# Side-chain replacements in a minibinder against an EF-hand domain-containing protein

The target was a eukaryotic EF-hand domain-containing protein.

Target sequence: MGNKSSLLLQEEEIAQIQDETGFTPNQIERLYSRFTSLYRSDCGTLSREDFLRIPELAINTLGERIVNAFFNDGSGIDRVNFRQFMQVLARFRPIKKSKDNTLNSREQKLKFAFKMYDLDNDDMISRDELLAVLHMMVGANISEEQLTSIAERTILEADQNGDQTISFEEFCKALDRTDVEQKMSIRFLS

Starting binder sequence: MEKRKKKLKKILEKKIRKIANKDDDDGGKSVVEKLFDLLLLNFKFFFAFLFDDEDALLEILAEQ

Co-folded model of the target and the binder:
Amino acid sequence: MGNKSSLLLQEEEIAQIQDETGFTPNQIERLYSRFTSLYRSDCGTLSREDFLRIPELAINTLGERIVNAFFNDGSGIDRVNFRQFMQVLARFRPIKKSKDNTLNSREQKLKFAFKMYDLDNDDMISRDELLAVLHMMVGANISEEQLTSIAERTILEADQNGDQTISFEEFCKALDRTDVEQKMSIRFLS
Amino acid sequence: MEKRKKKLKKILEKKIRKIANKDDDDGGKSVVEKLFDLLLLNFKFFFAFLFDDEDALLEILAEQ
């Protein structure tokens, strides 16, 4: 049964996803099996509600932010197909010297991380957005004063033009010496 | 399930307290880099689930 779905996609679509993402055919088939296990209807796509029904994602402190990463903010989509699902995962692939893939580049990894903090999608990270994300991570066990101090220090360290926000350029500069390529690589995706 | 949520939260709280206390022994890491590392911890937990990989989850926890 599941193998017939893989066979329908195997050669042309698998090759296209491989070219776009850098995943091997075996990885694509395995991830397709996982993707089909996540929705309960037979529509072949995932809604936000489908993601949030997953217990392990519901318990993740940033679960809602992780779900948002699968829905492209600029497109206004409300359902995710397998190709879009794979494009998000591709950002966490280790970079390979022998194959150029733009989805897992250093810049794309940095854009992904930046967007996790840019709650308003205005291409800036504000103090209030940092504070909101910190609150998601820890809840009530850390004092408001401590979280506010972290958010204010982050802005002070990274804001070079004095506008009290962190632009993508400022975010990247703050991480200039960080091995983002290694840190944002998931070994199962290699 | 509740044990995994409690464990992730506890690890995050410990790390955030260290950042708040201005512990400068951390080799000069910027606060931006520390927050980047916190974000990645959440994604590593998610990926361990997505691949149903209990060994990966145990490795993540052992590193903390």

All structures and outcomes here were computed, not measured, and real binding may differ.

## Step 1: F47I

Phe47, in the binder's second helix, lay against the target's Leu89, Phe92 and Ile186. Replacing it with isoleucine moved predicted binding in neither direction, so the starting design remained the current lead.

Ile47 reached the same residues, and binder Lys44 gained a hydrogen bond to the backbone of target Lys183. A smaller hydrophobic side chain apparently sufficed in this setting.

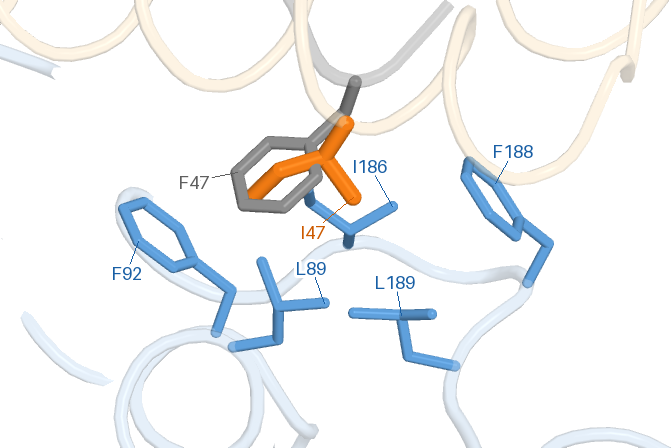
F47I near target Leu89, Phe92 and Ile186, with the old side chain in gray, the new one in orange and the target's residues in blue. These views use one predicted model apiece and draw its polar contacts as dashes; only those that persist from model to model count as bonds in the text.

## Step 2: F47S

The same binder phenylalanine, with its contacts to target Leu89, Phe92 and Ile186, was next replaced by small, polar serine. The binder was predicted to grip the target about as well as before, and Phe47 stayed.

Ser47 made no lasting contact, while binder Phe45 picked up target Glu56 and Ile59, and binder Phe49 picked up target Leu38. These neighbors may have compensated for the missing ring.

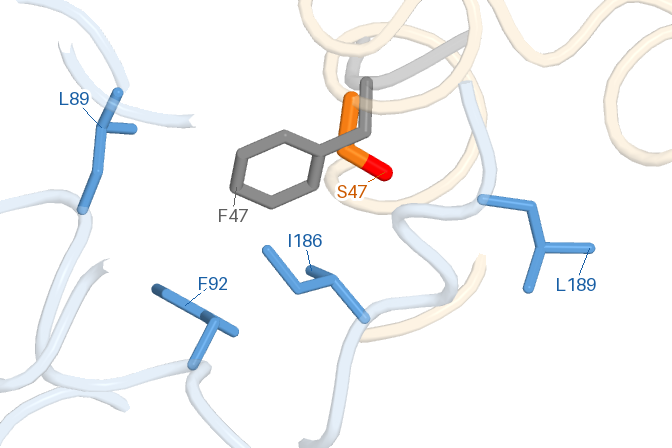
F47S with target Leu89, Phe92, Ile186 and Leu189.

## Step 3: L39M

Binder Leu39, in the second helix, rested on target Ala113, Met116 and Tyr117. With L39M, the binder was expected to bind just as avidly as the current lead, and leucine was retained.

Met39 kept the same partners. Methionine is more flexible than leucine but similarly hydrophobic, which probably let it do the same job.

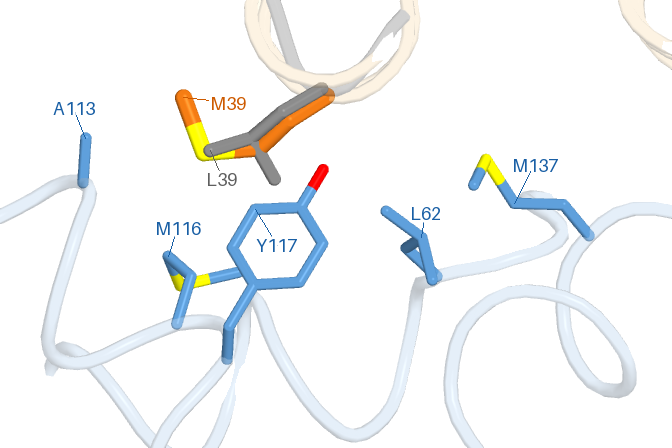
L39M with target Ala113, Met116 and Tyr117.

## Step 4: S30T

Ser30, in the binder loop just before the second helix, only grazed target Glu157 and Ala174. S30T was predicted to strengthen binding, and this design became the current lead.

Thr30 settled against target Glu157. Binder Val31, Phe36 and Phe43 gained contacts with target Arg153, Thr178 and Met184, respectively, although the first helix lost some contact with target Ile59 and Asn60. Threonine keeps serine's hydroxyl and adds a methyl group, which may have filled a small gap and steadied the start of the second helix.

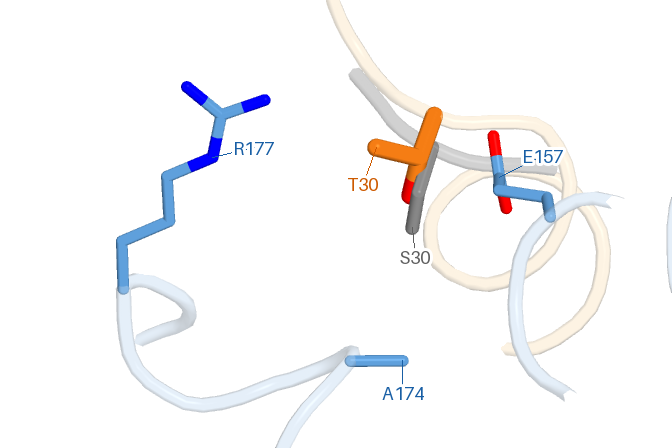
S30T with target Glu157, Ala174 and Arg177.

## Step 5: K29R

Lys29, in the same binder loop, placed its positive charge near that of target Lys183. K29R left predicted binding level with the current lead and was not adopted.

Arg29 sat near the same target lysine. Since arginine is also positive, any repulsion presumably persisted.

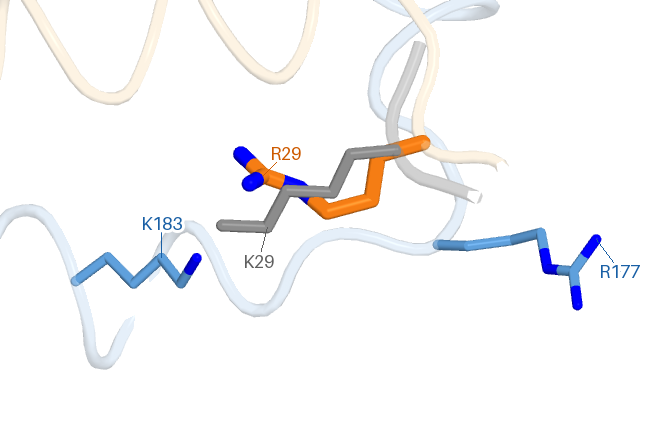
K29R with target Arg177 and Lys183.

## Step 6: K5L

Lys5, in the binder's first helix, leaned on target Ile59. The K5L replacement did not alter the binder's computed affinity, so lysine stayed.

Leu5 touched target Asn60 as well as Ile59. The hydrocarbon stretch of lysine may already have supplied what this contact needed.

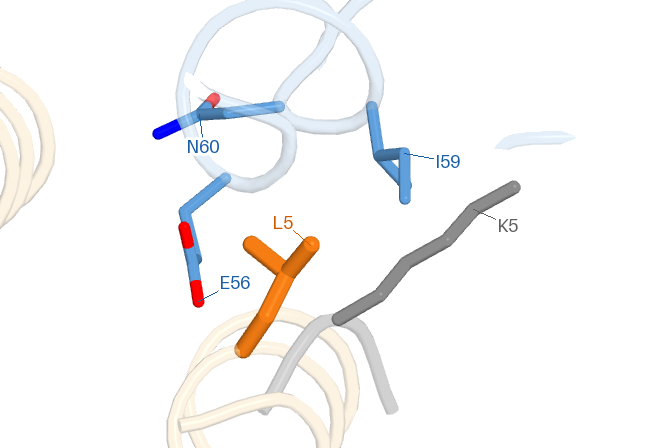
K5L with target Glu56, Ile59 and Asn60.

## Step 7: D52E

Asp52, in the loop after the binder's second helix, made only glancing contact with target Arg34. Lengthening it to glutamate gave no shift in predicted binding, and the current lead stood.

Glu52 lay against that arginine and formed a salt bridge with it. Such a pair can be worth little when water competes for both charges, which may have been the case here.

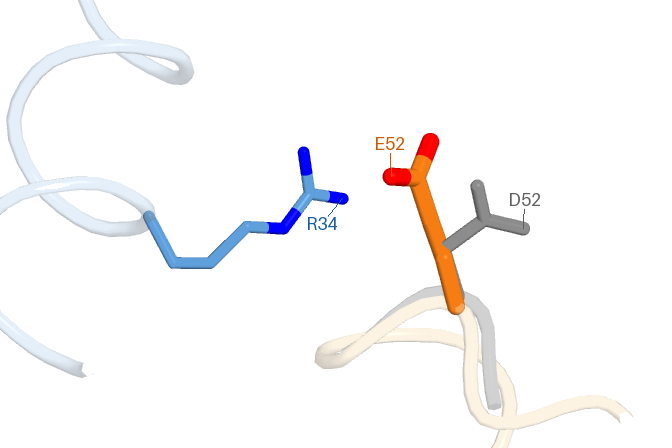
D52E with target Arg34.

## Step 8: F43H

Phe43, midway along the binder's second helix, sat among target Ile66, Phe92, Phe112, Met116 and Met184. With F43H, the binder was predicted to grip the target less well, and the replacement was dropped.

His43 kept those neighbors except Met184, and binder Leu39 lost touch with target Tyr117. Histidine's ring nitrogens need hydrogen-bond partners, which these hydrophobic side chains could hardly offer. The likely cost was placing a polar group in an oily pocket.

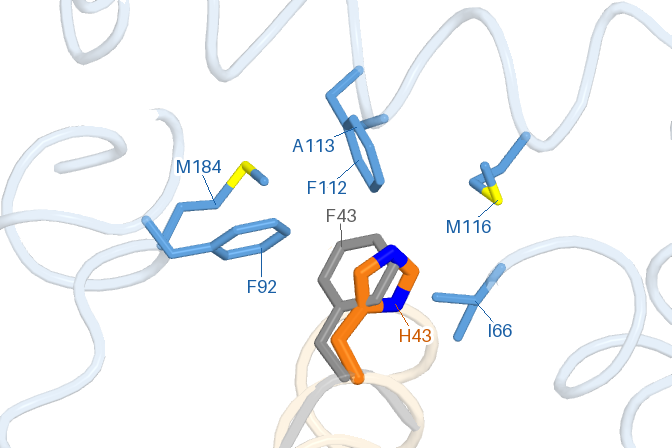
F43H with target Ile66, Phe92, Phe112, Met116 and Met184.

## Step 9: V32I

Val32, early in the binder's second helix, touched target Phe171, Ala174 and Leu175 and made a backbone hydrogen bond to target Glu157. With V32I, the modelled binder held the target much as before, so valine remained.

Ile32 kept the hydrogen bond but traded target Leu175 for Thr154, and binder Glu33 lost its contacts with target Leu175 and Thr178. The extra carbon seems to have redistributed the packing without improving it.

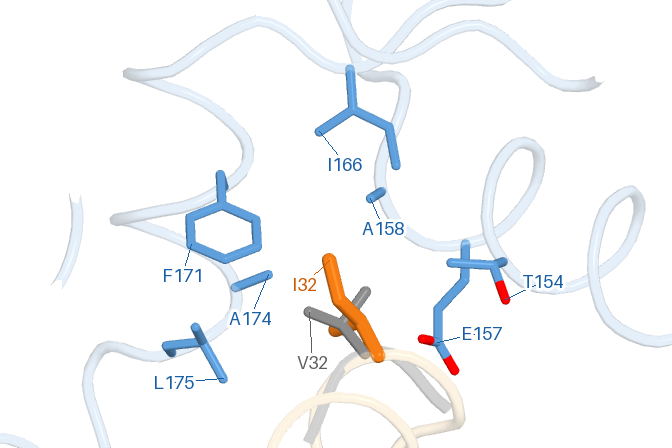
V32I with target Thr154, Glu157, Phe171, Ala174 and Leu175.

## Step 10: E13I

Glu13, in the binder's first helix, touched target Val138 and hydrogen-bonded to target Asn141 and the backbone of Gly139. E13I was predicted to leave binding unchanged and was set aside.

Ile13 gave up the hydrogen bonds and lay along target Val138, Asn141 and Ile142. This target loop offered both polar and hydrophobic groups, so one kind of contact may have balanced the other.

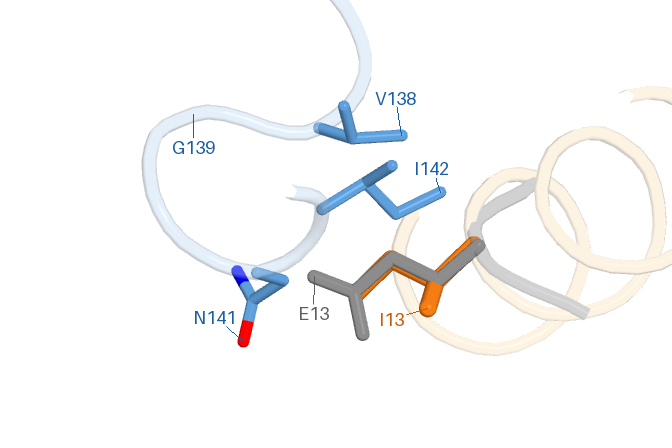
E13I with target Val138, Gly139, Asn141 and Ile142.

## Step 11: L35H

Binder Leu35, in the second helix, touched target Thr154, and its backbone hydrogen-bonded to target Tyr117. After L35H, computed binding was flat relative to the current lead, which kept its leucine.

His35 hydrogen-bonded to both of those target residues and also reached target Leu134. Unlike the histidine at binder position 43, it had hydroxyl groups to pair with, which plausibly offset the cost of burying it.

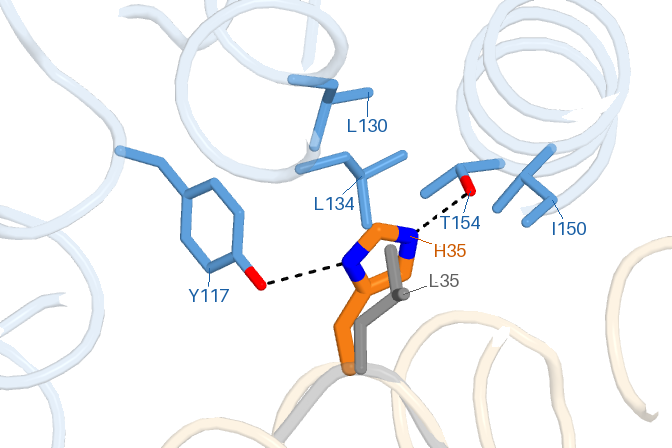
L35H with target Tyr117, Leu134 and Thr154.

## Step 12: E33L

Glu33, in the binder's second helix, touched target Leu175, formed a salt bridge with target Arg177 and hydrogen-bonded to target Thr178. The E33L replacement made no difference to predicted affinity and was not carried forward.

Leu33 rested on target Leu175 and Thr178 without the polar bonds. Those bonds were perhaps worth no more than the hydrophobic contact that replaced them.

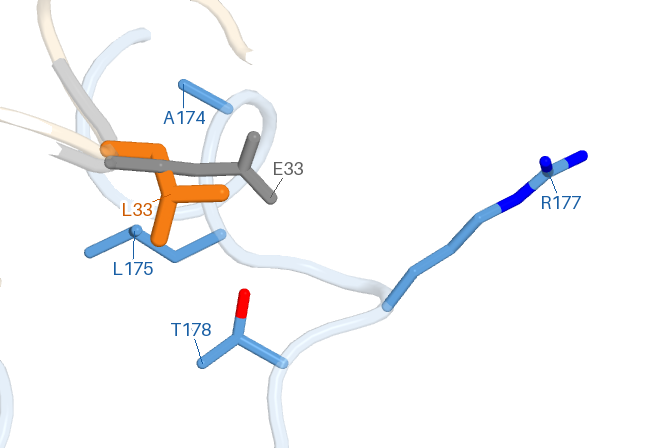
E33L with target Leu175, Arg177 and Thr178.

## Step 13: F43I

Binder Phe43, surrounded by target Ile66, Phe92, Phe112, Met116 and Met184, was now replaced by isoleucine. Predicted binding rose, and the design carrying S30T+F43I became the current lead.

Of those target residues, Ile43 touched only Phe92 and Phe112. In the first helix, binder Leu8 and Lys9 gained target Ile59 and binder Ile16 gained target Ile150, while some other contacts disappeared. Taken with the histidine result, this suggested that the pocket needed a nonpolar side chain but not a ring. The smaller residue may have let the binder seat differently, though the contacts alone did not explain the gain.

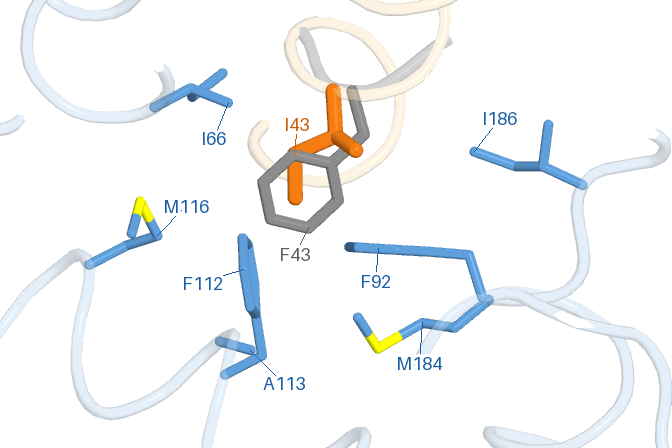
F43I with target Ile66, Phe92, Phe112, Met116 and Met184.

## Step 14: F51L

Binder Phe51, at the end of the second helix, contacted target Leu31, Arg34, Phe85, Leu89, Phe188 and Leu189. With F51L, the binder's predicted grip was about the same, and phenylalanine was kept.

Leu51 lost target Arg34 and Phe85 but held the rest. Binder Asp53 gained target Leu189, and binder Glu59 formed a salt bridge with target Arg187. Leucine probably preserved enough hydrophobic contact, perhaps helped by these additions.

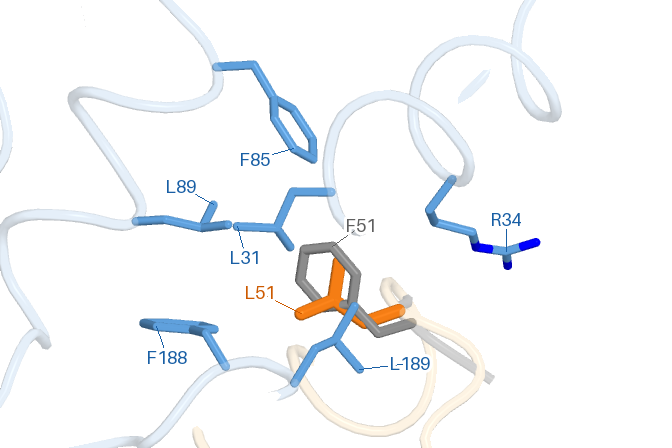
F51L with target Leu31, Arg34, Phe85, Leu89, Phe188 and Leu189.

## Step 15: F47I

F47I was tried again, this time on the design carrying S30T+F43I. Here binder Phe47 reached target Phe70 and Phe188 as well as Leu89, Phe92 and Ile186. The binder was now expected to bind less avidly, so Phe47 stayed.

Ile47 lost target Phe70 and Leu89, and binder Ala20 and Val31 lost their contacts with target Arg153. In the starting design, both isoleucine and serine had been tolerated here. One reading is that the ring at binder position 47 mattered more once its neighbor at 43, a helical turn away, had become smaller, although the two backgrounds also differed at position 30.

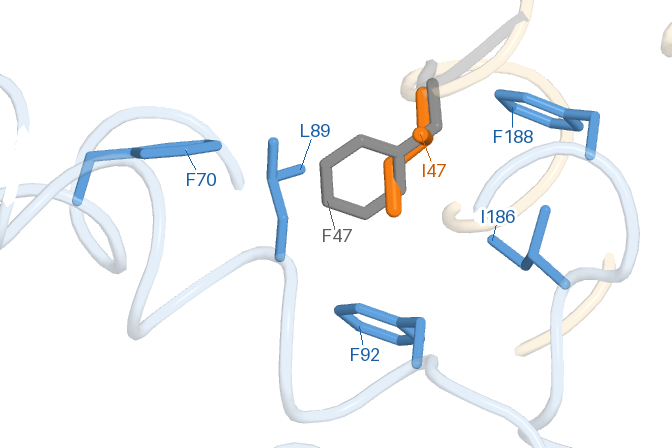
F47I with target Phe70, Leu89, Phe92, Ile186 and Phe188.

## Step 16: V32I

V32I was also repeated on the current lead, where binder Val32 touched target Ala174 and Leu175 and made a backbone hydrogen bond to target Glu157. The replacement was again predicted to leave binding unchanged, and valine stayed.

Ile32 contacted target Thr154, Phe171 and Ala174 but lost Leu175 and the hydrogen bond. As before, gains and losses appeared to cancel.

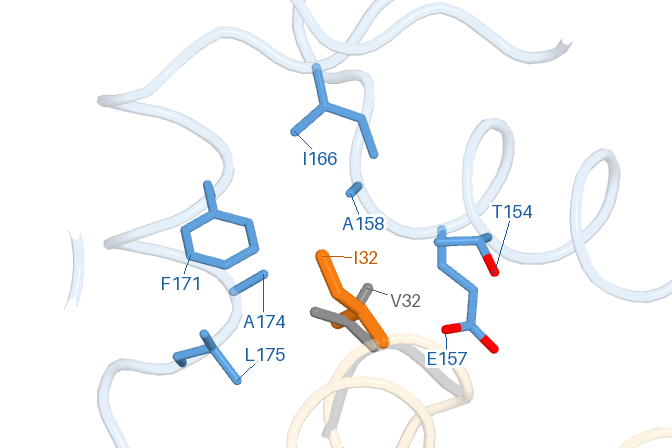
V32I with target Thr154, Glu157, Phe171, Ala174 and Leu175.

## Step 17: L12F

Leu12, in the binder's first helix, only brushed target Asn60, Met137 and Val138. L12F left modelled binding on a par with the current lead and was not kept.

Phe12 was still only loosely in touch with target Met137 and Val138. The larger ring apparently found no pocket to fill.

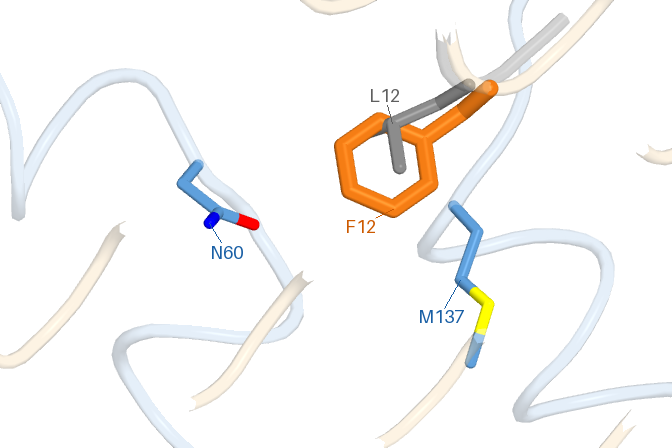
L12F with target Asn60 and Met137.

## The resulting design

The best design carried S30T+F43I. Its predicted binding was far better than that of the starting design, and its interface was modelled with confidence.

Final binder sequence: MEKRKKKLKKILEKKIRKIANKDDDDGGKTVVEKLFDLLLLNIKFFFAFLFDDEDALLEILAEQ

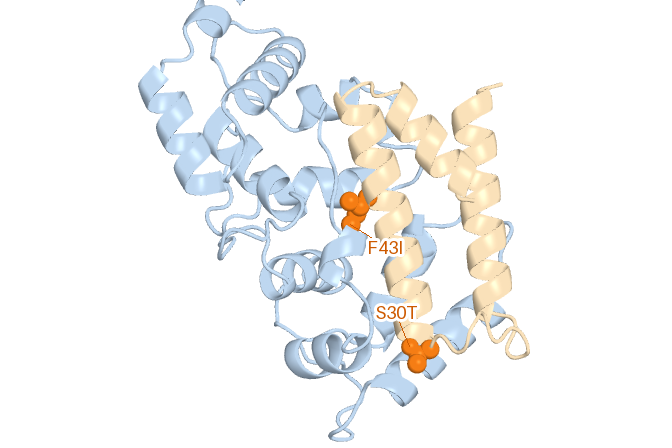
The whole final complex, with the target in pale blue, the binder in pale orange and the side chains changed by S30T+F43I as orange spheres.

## What this target wants from a binder

The predictions favored a hydrophobic face along the binder's second helix, running from Val31 and Val32 through Leu35, Phe36, Leu39, Ile43, Phe46 and Phe47 to Leu50 and Phe51. The first helix added contacts from binder Ile16, Ile19 and Ala20 around target Ile150. Several of these positions, including Phe36 and Phe46, were never varied, so their importance was inferred from contacts alone.

At binder position 43, facing target Phe92 and Phe112, the predictions favored compact, nonpolar isoleucine over phenylalanine. In that design they also favored keeping phenylalanine at binder position 47, where it reached target Phe70 and Leu89. At binder position 30 they preferred threonine to serine, against target Glu157. Binder positions 32, 39 and 51 accepted other hydrophobic side chains, and position 35 accepted a histidine that found hydrogen-bond partners.

The choices to avoid were a polar ring in the oily pocket around binder position 43 and shrinking both 43 and 47 to isoleucine. Adding a salt bridge at binder position 52, or swapping charged side chains for hydrophobic ones at 5, 13 or 33, brought no predicted benefit.